Mutations in an antibody Fv directed at an archaeal KEOPS complex subunit

The starting design is an antibody Fv modelled across a helix and the neighbouring strands of its target, an archaeal KEOPS complex subunit.

Starting design: VH: QVQLVESGGGVVQPGRSLRLSCAASGFTFSKFGMHWVRQTPDRGLEWVAIISFDETKKFYADSVKGRFTISRDNYKNTLYLQMNSLRAEDTAVYFCAREDRRTVGAYEMGYWGQGTLVTVSS VL: DIQMTQSPSTLSASVGDRVTITCRASQSISDFLAWYQQKPGKAPKLLIYKALDLQTGVPSRFSGSGSGTEFTLTISGLQPDDFVTYYCLQNYGPPTFGQGTKVEIK

Target: MPEYSAEIRIFFSSEEEAEIALKAVSLELGQEFERNSKSSAGVEGSSVLLKVVAENATALKASVNSYLKLIGLTYDILGGNSYG

Predicted complex (target, then binder):
């Protein structure tokens, strides 16, 4: 049934930043009780591994884009840091 | 060392309630999703419920929806299962288990308690 | 619900043997499969996650294979402590377990 997948590893400058990113993407996790996609995320050291499996390419794109948006928001908070 | 210790099991009559507790130590409890899983000799292992680390998401097996409530107290490092309207088929050893942070959302259960027995009989 | 069919239900072997245990899913679950070991009177212990990945602290004689609908756990060189029960778990949807395989000493 699932025919489309993506695995994305995102590297942060610290384990703390990776954990914050995991927390952010966790807002979207649990959608596996929905019909179109399954996702999981993990922290290994300073990186986050995101996996998405979907029934079709449209669902995959939508799910991946949603997670990348959340990662982007996390990056703006942590480290786009705002500290010039 | 990670430790999970369940308590609150016992013998109760059908239709009554029990509250299970799972005391956690050896890790930062508030960072982990938590599960309840039950086991009987004839039906094997059955997942019961999950609660997210921040309490915002709770999911239940169909067999317990509407009767069981999972909750947690991150200050006391304790996970709870409120079991109402108990039935004979709820008789089982109940385990709490910690979600693996490597696979959040995939419900991997890397560490488990030793279980507490619930017996529902007339 | 996604059903997991585990085989065999019971397996007889000797110390040093290589054995395989199979789980089949009622639909594709990608690699969302874990293997657990359970000793009598104890809680299950995670051995393999994501179908192939060895849990920290688990001996390398345990290995997993498969994806999609068919998965195997292989134990190469059985040790005395390995004569216990094994379960697969799918976690693509609401988690469901196989019915277990008891490995018995011959």
């Amino acid at each position: 049934m699932p025919e489309y997948s993506a695995e994305i590893r995102i590297f942060f400058s610290s384990e703390e930043e990776a954990e914050i990113a995991l927390k952010a993407v966790s807002l979207e996790l649990g959608q596996e009780f929905e019909r179109n996609s399954k996702s999981s995320a993990g922290v290994e050291g300073s990186s986050v591994l995101l996996k998405v499996v979907a029934e079709n390419a449209t669902a995959l794109k939508a799910s991946v884009n949603s997670y990348l948006k959340l990662i982007g928001l996390t990056y703006d908070i942590l480290g786009g840091n705002s500290y010039g | 060392q990670v430790q999970l210790v369940e308590s609150g099991g016992g013998v109760v009559q059908p239709g009554r309630s029990l509250r299970l507790s799972c005391a956690a130590s050896g890790f930062t409890f508030s960072k982990f999703g938590m599960h309840w899983v039950r086991q009987t000799p004839d039906r094997g292992l059955e997942w019961v419920a999950i609660i997210s680390f921040d309490e915002t998401k709770k999911f239940y097996a169909d067999s317990v929806k509407g009767r069981f409530t999972i909750s947690r107290d991150n200050y006391k490092n304790t996970l709870y299962l409120q079991m109402n309207s108990l039935r004979a088929e709820d008789t089982a050893v109940y385990f709490c288990a910690r979600e693996d942070r490597r696979t959040v959302g995939a419900y991997e259960m890397g560490y488990w308690g030793q279980g507490t027995l619930v017996t529902v009989s007339s | 619900d996604i059903q997991m069919t585990q085989s065999p239900s019971t397996l007889s072997a000797s110390v040093g043997d290589r054995v395989t245990i199979t789980c089949r899913a009622s639909q594709s679950i990608s690699d969302f499969l874990a293997w657990y070991q359970q000793k009598p009177g104890k809680a299950p212990k995670l051995l393999i996650y994501k179908a192939l990945d060895l849990q920290t602290g688990v001996p390398s004689r345990f290995s997993g294979s498969g994806s999609g609908t068919e998965f195997t756990l292989t134990i190469s060189g059985l040790q005395p402590d390995d004569f216990v029960t094994y379960y697969c778990l799918q976690n693509y949807g609401p988690p469901t377990f196989g019915q277990g395989t008891k490995v018995e000493i011959k």

All structures and shifts in binding are computed predictions, untested by experiment. Numbering is sequential along each chain. Binder residues are labelled VH or VL, and unlabelled residues belong to the target.

CDR-H3 pairs with a target strand through backbone hydrogen bonds to Ala41 and Val43. CDR-H2 meets the helix around Lys23 and Ser26, while the VL loops cover Lys38, Lys51 and Val53. This design is the initial lead.

1. This candidate combines VH Lys31→Asn, VH Arg101→Leu and VL Phe32→Glu. The lysine grazes Glu19, the arginine salt-bridges Glu19 and pairs with the Val43 backbone, and the phenylalanine covers Lys38, Lys51 and Val53. The modelled interaction gets far weaker. No reliable pose emerges, so the loss of the salt bridge and aromatic packing is only a plausible cause.

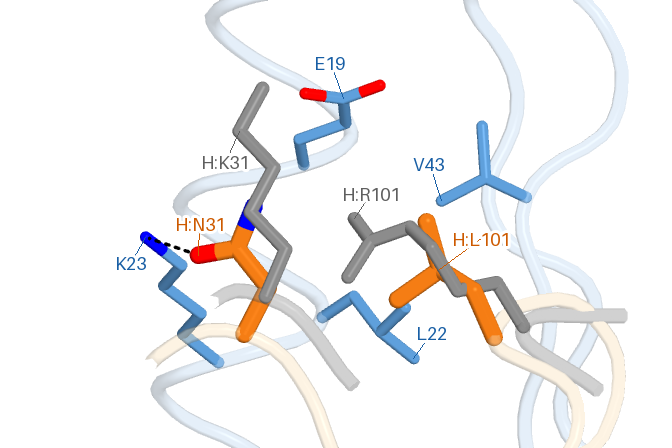
VH Arg101→Leu and VH Lys31→Asn near Glu19 and Val43, with old side chains gray, new ones orange and target residues blue. Throughout, dashed lines are the polar contacts of just the one model drawn; only those that persist from model to model count as bonds in the text.

2. The mutations are VH Ser52→Trp, VH Thr103→Val and VH Gly105→Asn. The serine has no stable contact, the threonine skims Ser40 to Gly42, and the glycine backbone hydrogen-bonds to Lys38. The candidate comes out ahead in the prediction and becomes the current lead. VH Trp52 rests on Ser26 and Leu29, and VH Val103 on Gly42. VH Asn105 keeps the Lys38 bond, meets Ser40 and hydrogen-bonds to the Ser39 backbone, while VH Arg102 takes over the Glu19 salt bridge. Added packing and hydrogen bonding may both contribute.

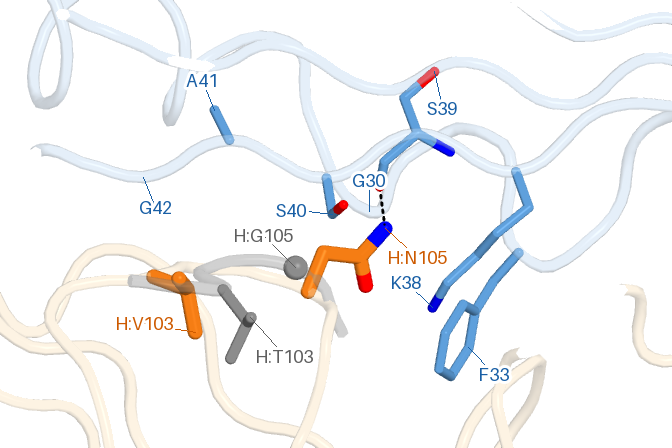
VH Gly105→Asn and VH Thr103→Val beside the target strand from Lys38 to Gly42.

3. VH Arg102→Tyr is paired with VH Asn105→Glu. The arginine salt-bridges Glu15 and Glu19, and the asparagine bonds to Lys38 and Ser39. By the score, the result is far inferior to the current lead. The tyrosine hydrogen-bonds to Glu15 but cannot replace the salt bridges, and the glutamate loses the Ser39 bond and approaches Glu32. A more negative loop probably suits these acidic surroundings poorly.

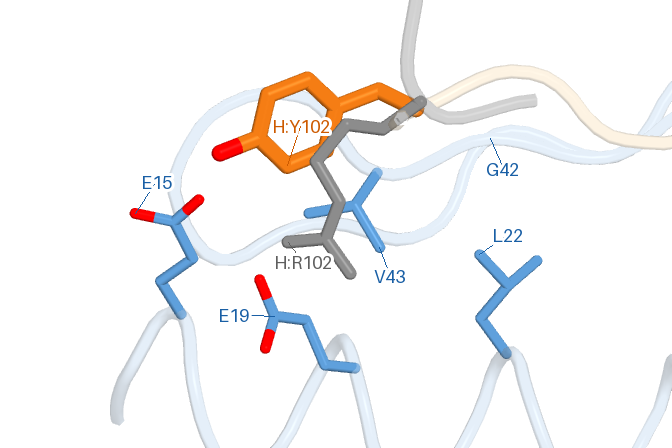
VH Arg102→Tyr with target Glu15, Glu19 and Val43.

4. VH Val103→Ile, VH Ala106→Asp and VL Phe32→Trp alter a valine on Gly42, an alanine brushing Ser40, and a ring against Lys38 and Lys51. The prediction is about level, and the lead stays. The tryptophan adds contact with Ser40, but the isoleucine and aspartate only skim the strand. Small gains and losses may cancel.

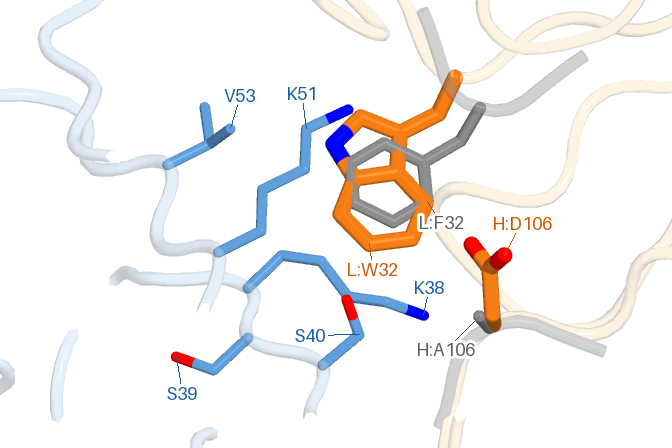
VL Phe32→Trp and VH Ala106→Asp near target Lys38, Ser40 and Lys51.

5. VH Asn105→Val and VL Gly93→Met replace the asparagine bonded to Lys38 and Ser39 and a glycine grazing Phe33. The candidate falls far behind in the prediction and cannot be placed reliably on the target. Valine's side chain cannot form the Ser39 hydrogen bond, and methionine may crowd CDR-L3, but neither effect is isolated.

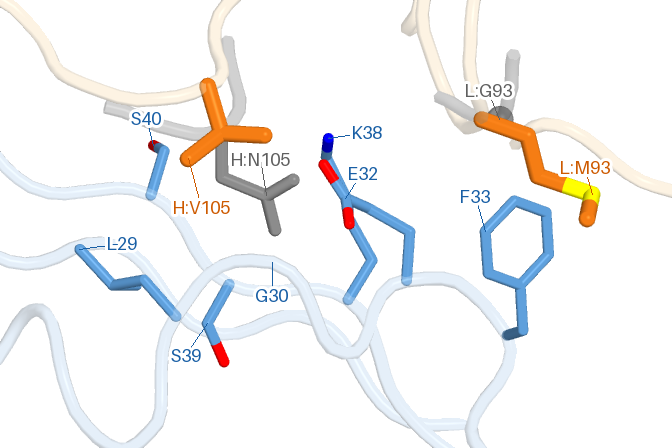
VH Asn105→Val and VL Gly93→Met with target Phe33, Lys38 and Ser39.

6. VH Asp100→Leu changes a residue with no lasting contact, and VL Tyr92→Trp changes one that lies against Lys38 and bonds to it through its backbone. The modelled interaction gets stronger, and both mutations are carried forward. VL Trp92 keeps those contacts and extends over Ser37 and Val53. Its broader ring is a likely contributor, although VH Leu100, still off the target, could act through loop shape.

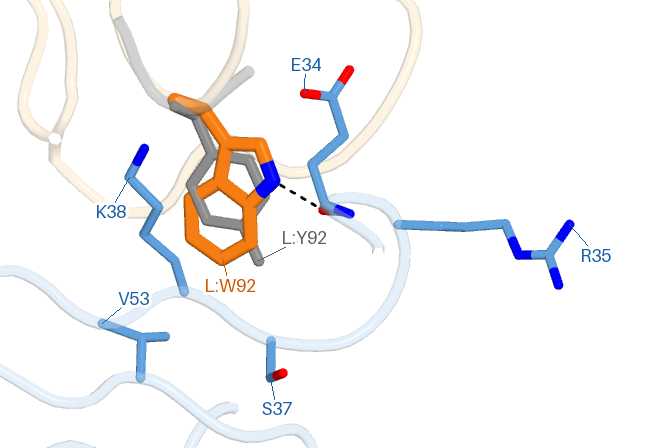
VL Tyr92→Trp among target Ser37, Lys38 and Val53.

7. VH Asp54→Ser and VH Val103→Asn affect a faint contact with Lys23 and the packing on Gly42, respectively. The candidate is comparable by the score and is not adopted. The serine remains marginal, and the asparagine lies against Ala41 and Gly42, suggesting that VH position 103 need not be hydrophobic.

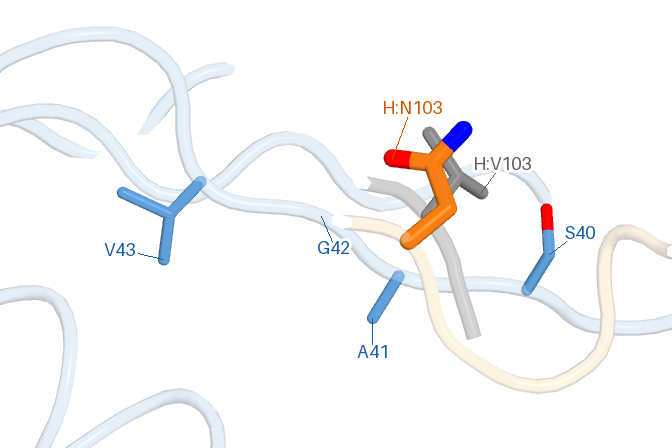
VH Val103→Asn beside target Ala41 and Gly42.

8. VH Asn105→Leu accompanies VL Phe32→Tyr. The asparagine bonds to Lys38 and Ser39, and the phenylalanine rests on Lys38 and Lys51. The modelled interaction becomes much weaker. The tyrosine preserves the ring's contacts, whereas the leucine touches Leu29 and loses both hydrogen bonds. That loss is the likelier cause, since hydrophobic contact cannot satisfy the strand's polar groups.

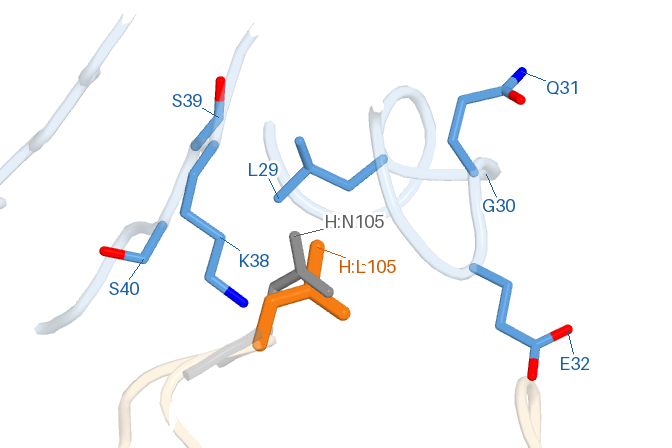
VH Asn105→Leu with target Leu29, Lys38 and Ser39.

9. The candidate carries VH Lys31→Ala, VL Ser28→Gly and VL Ser30→Ala. The first two residues lightly touch Glu19 and Glu3, respectively, and the third sits against Val53. It comes out behind in the prediction. VH Ala31 and VL Gly28 make no stable contact, and VL Ala30 trades Val53 for a hydrogen bond from its backbone to Glu3. Small peripheral losses may add up.

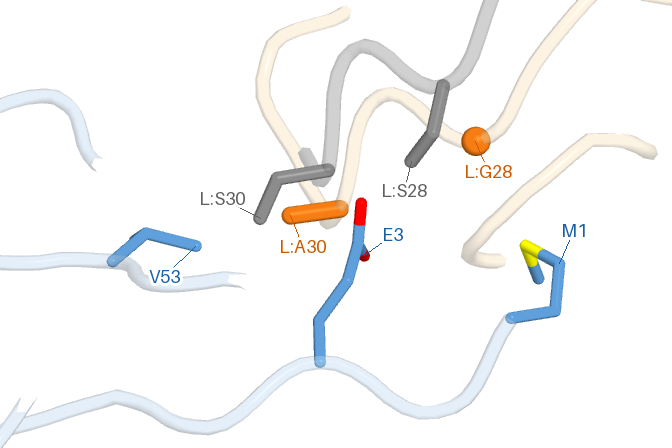
VL Ser30→Ala and VL Ser28→Gly near target Met1, Glu3 and Val53.

10. VH Tyr107→Glu and VL Pro94→Ala replace residues that, in the current lead, only brush Lys38 and Glu34, respectively. The modelled interaction is essentially unchanged, and the lead is retained. Neither new residue engages the target, consistent with the old contacts contributing little.

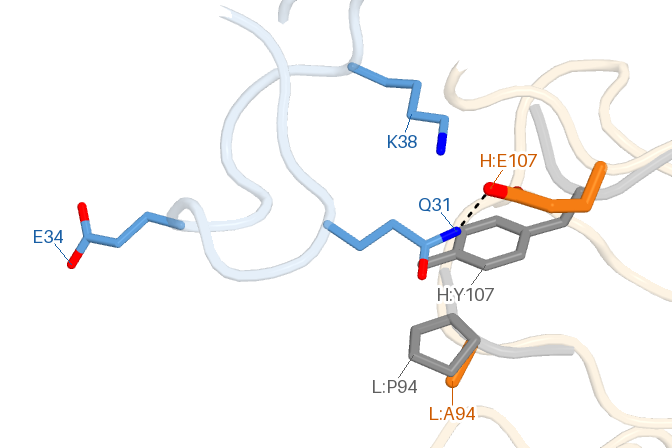
VH Tyr107→Glu and VL Pro94→Ala with target Gln31, Glu34 and Lys38.

11. VH Trp52→Gly and VH Asn105→Gly replace the ring on Ser26 and Leu29 and the side chain bonded to Ser39. This candidate is inferior by the score. VH Gly52 leaves the target, and VH Gly105 keeps only the backbone bond to Lys38. Either missing side chain, or both, could account for the decline.

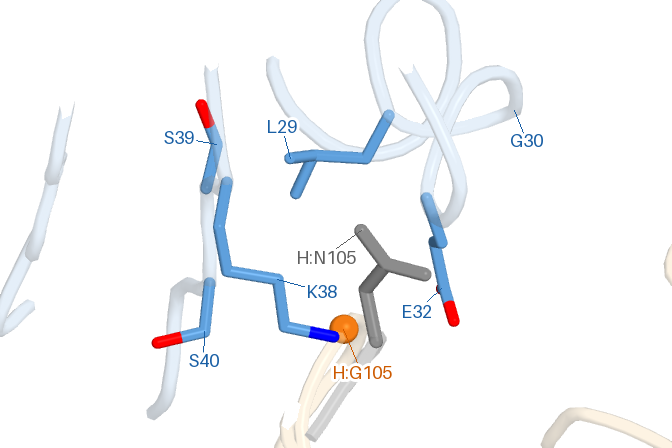
VH Asn105→Gly beside target Lys38, Ser39 and Ser40.

12. VH Val104→Ile, VL Leu33→Phe and VL Asn91→Gln are made together. The valine touches Ala41 and pairs with its backbone, the leucine has no stable contact, and the asparagine grazes Lys38. Superior by the score, this candidate becomes the current lead. VH Ile104 keeps the backbone pairing and reaches Leu22 and Leu29, the VL Gln91 backbone bonds to Lys38, and VL Phe33 stays off the target. Fuller hydrophobic packing and the added bond plausibly explain the gain.

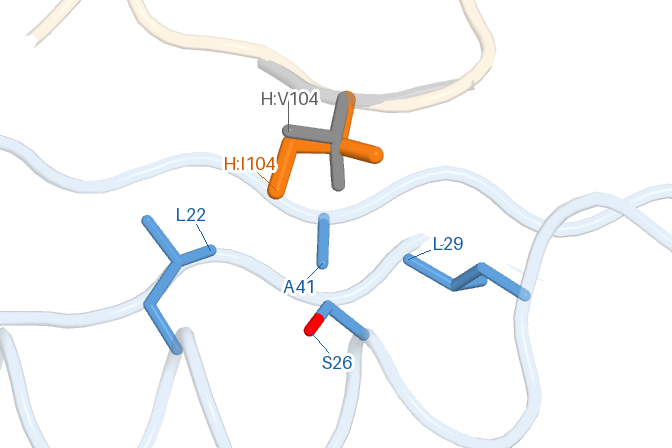
VH Val104→Ile among target Leu22, Ser26, Leu29 and Ala41.

13. VH Ile104→Val, VH Asn105→Gly and VL Trp92→Tyr restore starting residues. The isoleucine contacts Leu22 and Leu29, the asparagine Lys38 and Ser39, and the tryptophan Lys38 and Val53. The modelled interaction weakens. The smaller residues give up Leu22, Ser39 and Val53, and VL Gln91 loses its Lys38 bond. New salt bridges to Glu15 and Glu19 apparently do not compensate.

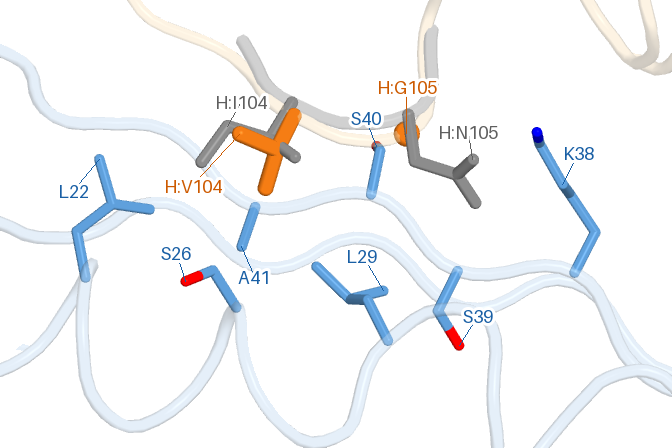
VH Ile104→Val and VH Asn105→Gly with target Leu22, Leu29, Ser39 and Ala41.

14. The mutations are VH Asp54→Tyr, VL Phe32→Pro and VL Pro94→Glu. In this lead the aspartate salt-bridges Lys23, the phenylalanine covers Lys38, Ser40 and Lys51, and the proline has no lasting contact. The prediction puts the candidate far behind. The tyrosine exchanges the salt bridge for packing along the helix, neither new VL residue engages the target, and VH Asn105 and VL Gln91 lose their Lys38 bonds. Disruption around Lys38 and the lost charge pair probably outweigh the new packing.

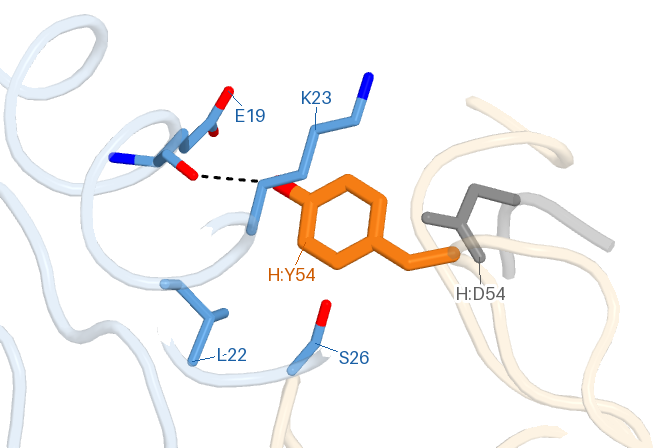
VH Asp54→Tyr beside target Leu22, Lys23 and Ser26.

15. VH Glu99→Pro, VH Val103→Ile and VL Phe32→Trp change a glutamate off the interface, the valine on Gly42, and the ring over Lys38, Ser40 and Lys51. The modelled interaction gets weaker. The isoleucine keeps Gly42, the tryptophan trades Ser40 for Val53, and VH Asn105 loses its Lys38 bond. Because the latter two mutations also occur in candidate 4, which is about level, proline distorting CDR-H3 is a reasonable but unproven explanation.

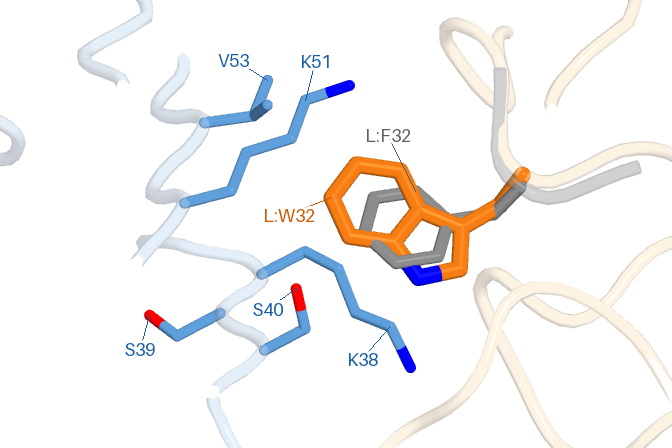
VL Phe32→Trp with target Lys38, Ser40, Lys51 and Val53.

Candidate 12 is the best design overall, far ahead of the start in the prediction. It carries VH Ser52→Trp, VH Asp100→Leu, VH Thr103→Val, VH Val104→Ile, VH Gly105→Asn, VL Leu33→Phe, VL Asn91→Gln and VL Tyr92→Trp.

Final design: VH: QVQLVESGGGVVQPGRSLRLSCAASGFTFSKFGMHWVRQTPDRGLEWVAIIWFDETKKFYADSVKGRFTISRDNYKNTLYLQMNSLRAEDTAVYFCARELRRVINAYEMGYWGQGTLVTVSS VL: DIQMTQSPSTLSASVGDRVTITCRASQSISDFFAWYQQKPGKAPKLLIYKALDLQTGVPSRFSGSGSGTEFTLTISGLQPDDFVTYYCLQQWGPPTFGQGTKVEIK

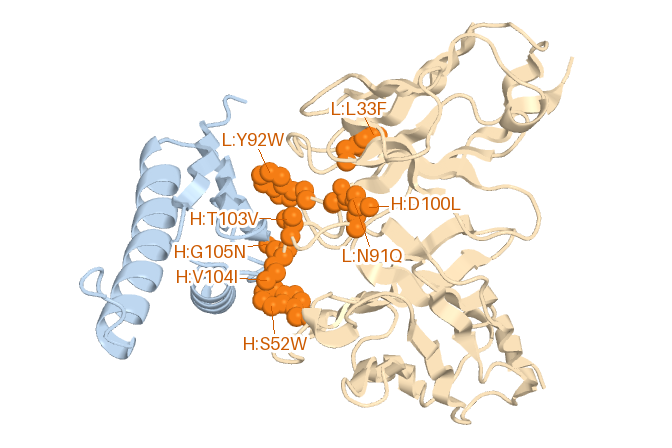
The final complex, with the target pale blue, the binder pale orange and side chains that differ from the start as orange spheres.

For this target, the predictions favor a CDR-H3 that pairs with the backbone of Ala41 and Val43. Along it they favor positive VH Arg102 facing Glu19, hydrophobic VH Ile104 against Leu22 and Leu29, and the small amide of VH Asn105 bonding to the Ser39 backbone. Aromatic rings flank this loop: VH Trp52 on Ser26 and Leu29, and VL Phe32 and VL Trp92 around Lys38, which also hydrogen-bonds to the binder's backbone. Acidic VH Asp54 and VL Asp31 complement Lys23 and Lys51, while VH positions 103 and 107 appear tolerant.

Since mutations come in groups, each single-position preference is an inference. With that limit, the predictions argue against removing the positive charge facing Glu19, placing acidic or aliphatic side chains at VH 105, reducing VH 52 or VH 105 to glycine, putting proline at VH 99, and giving up the aromatic ring at VL 32.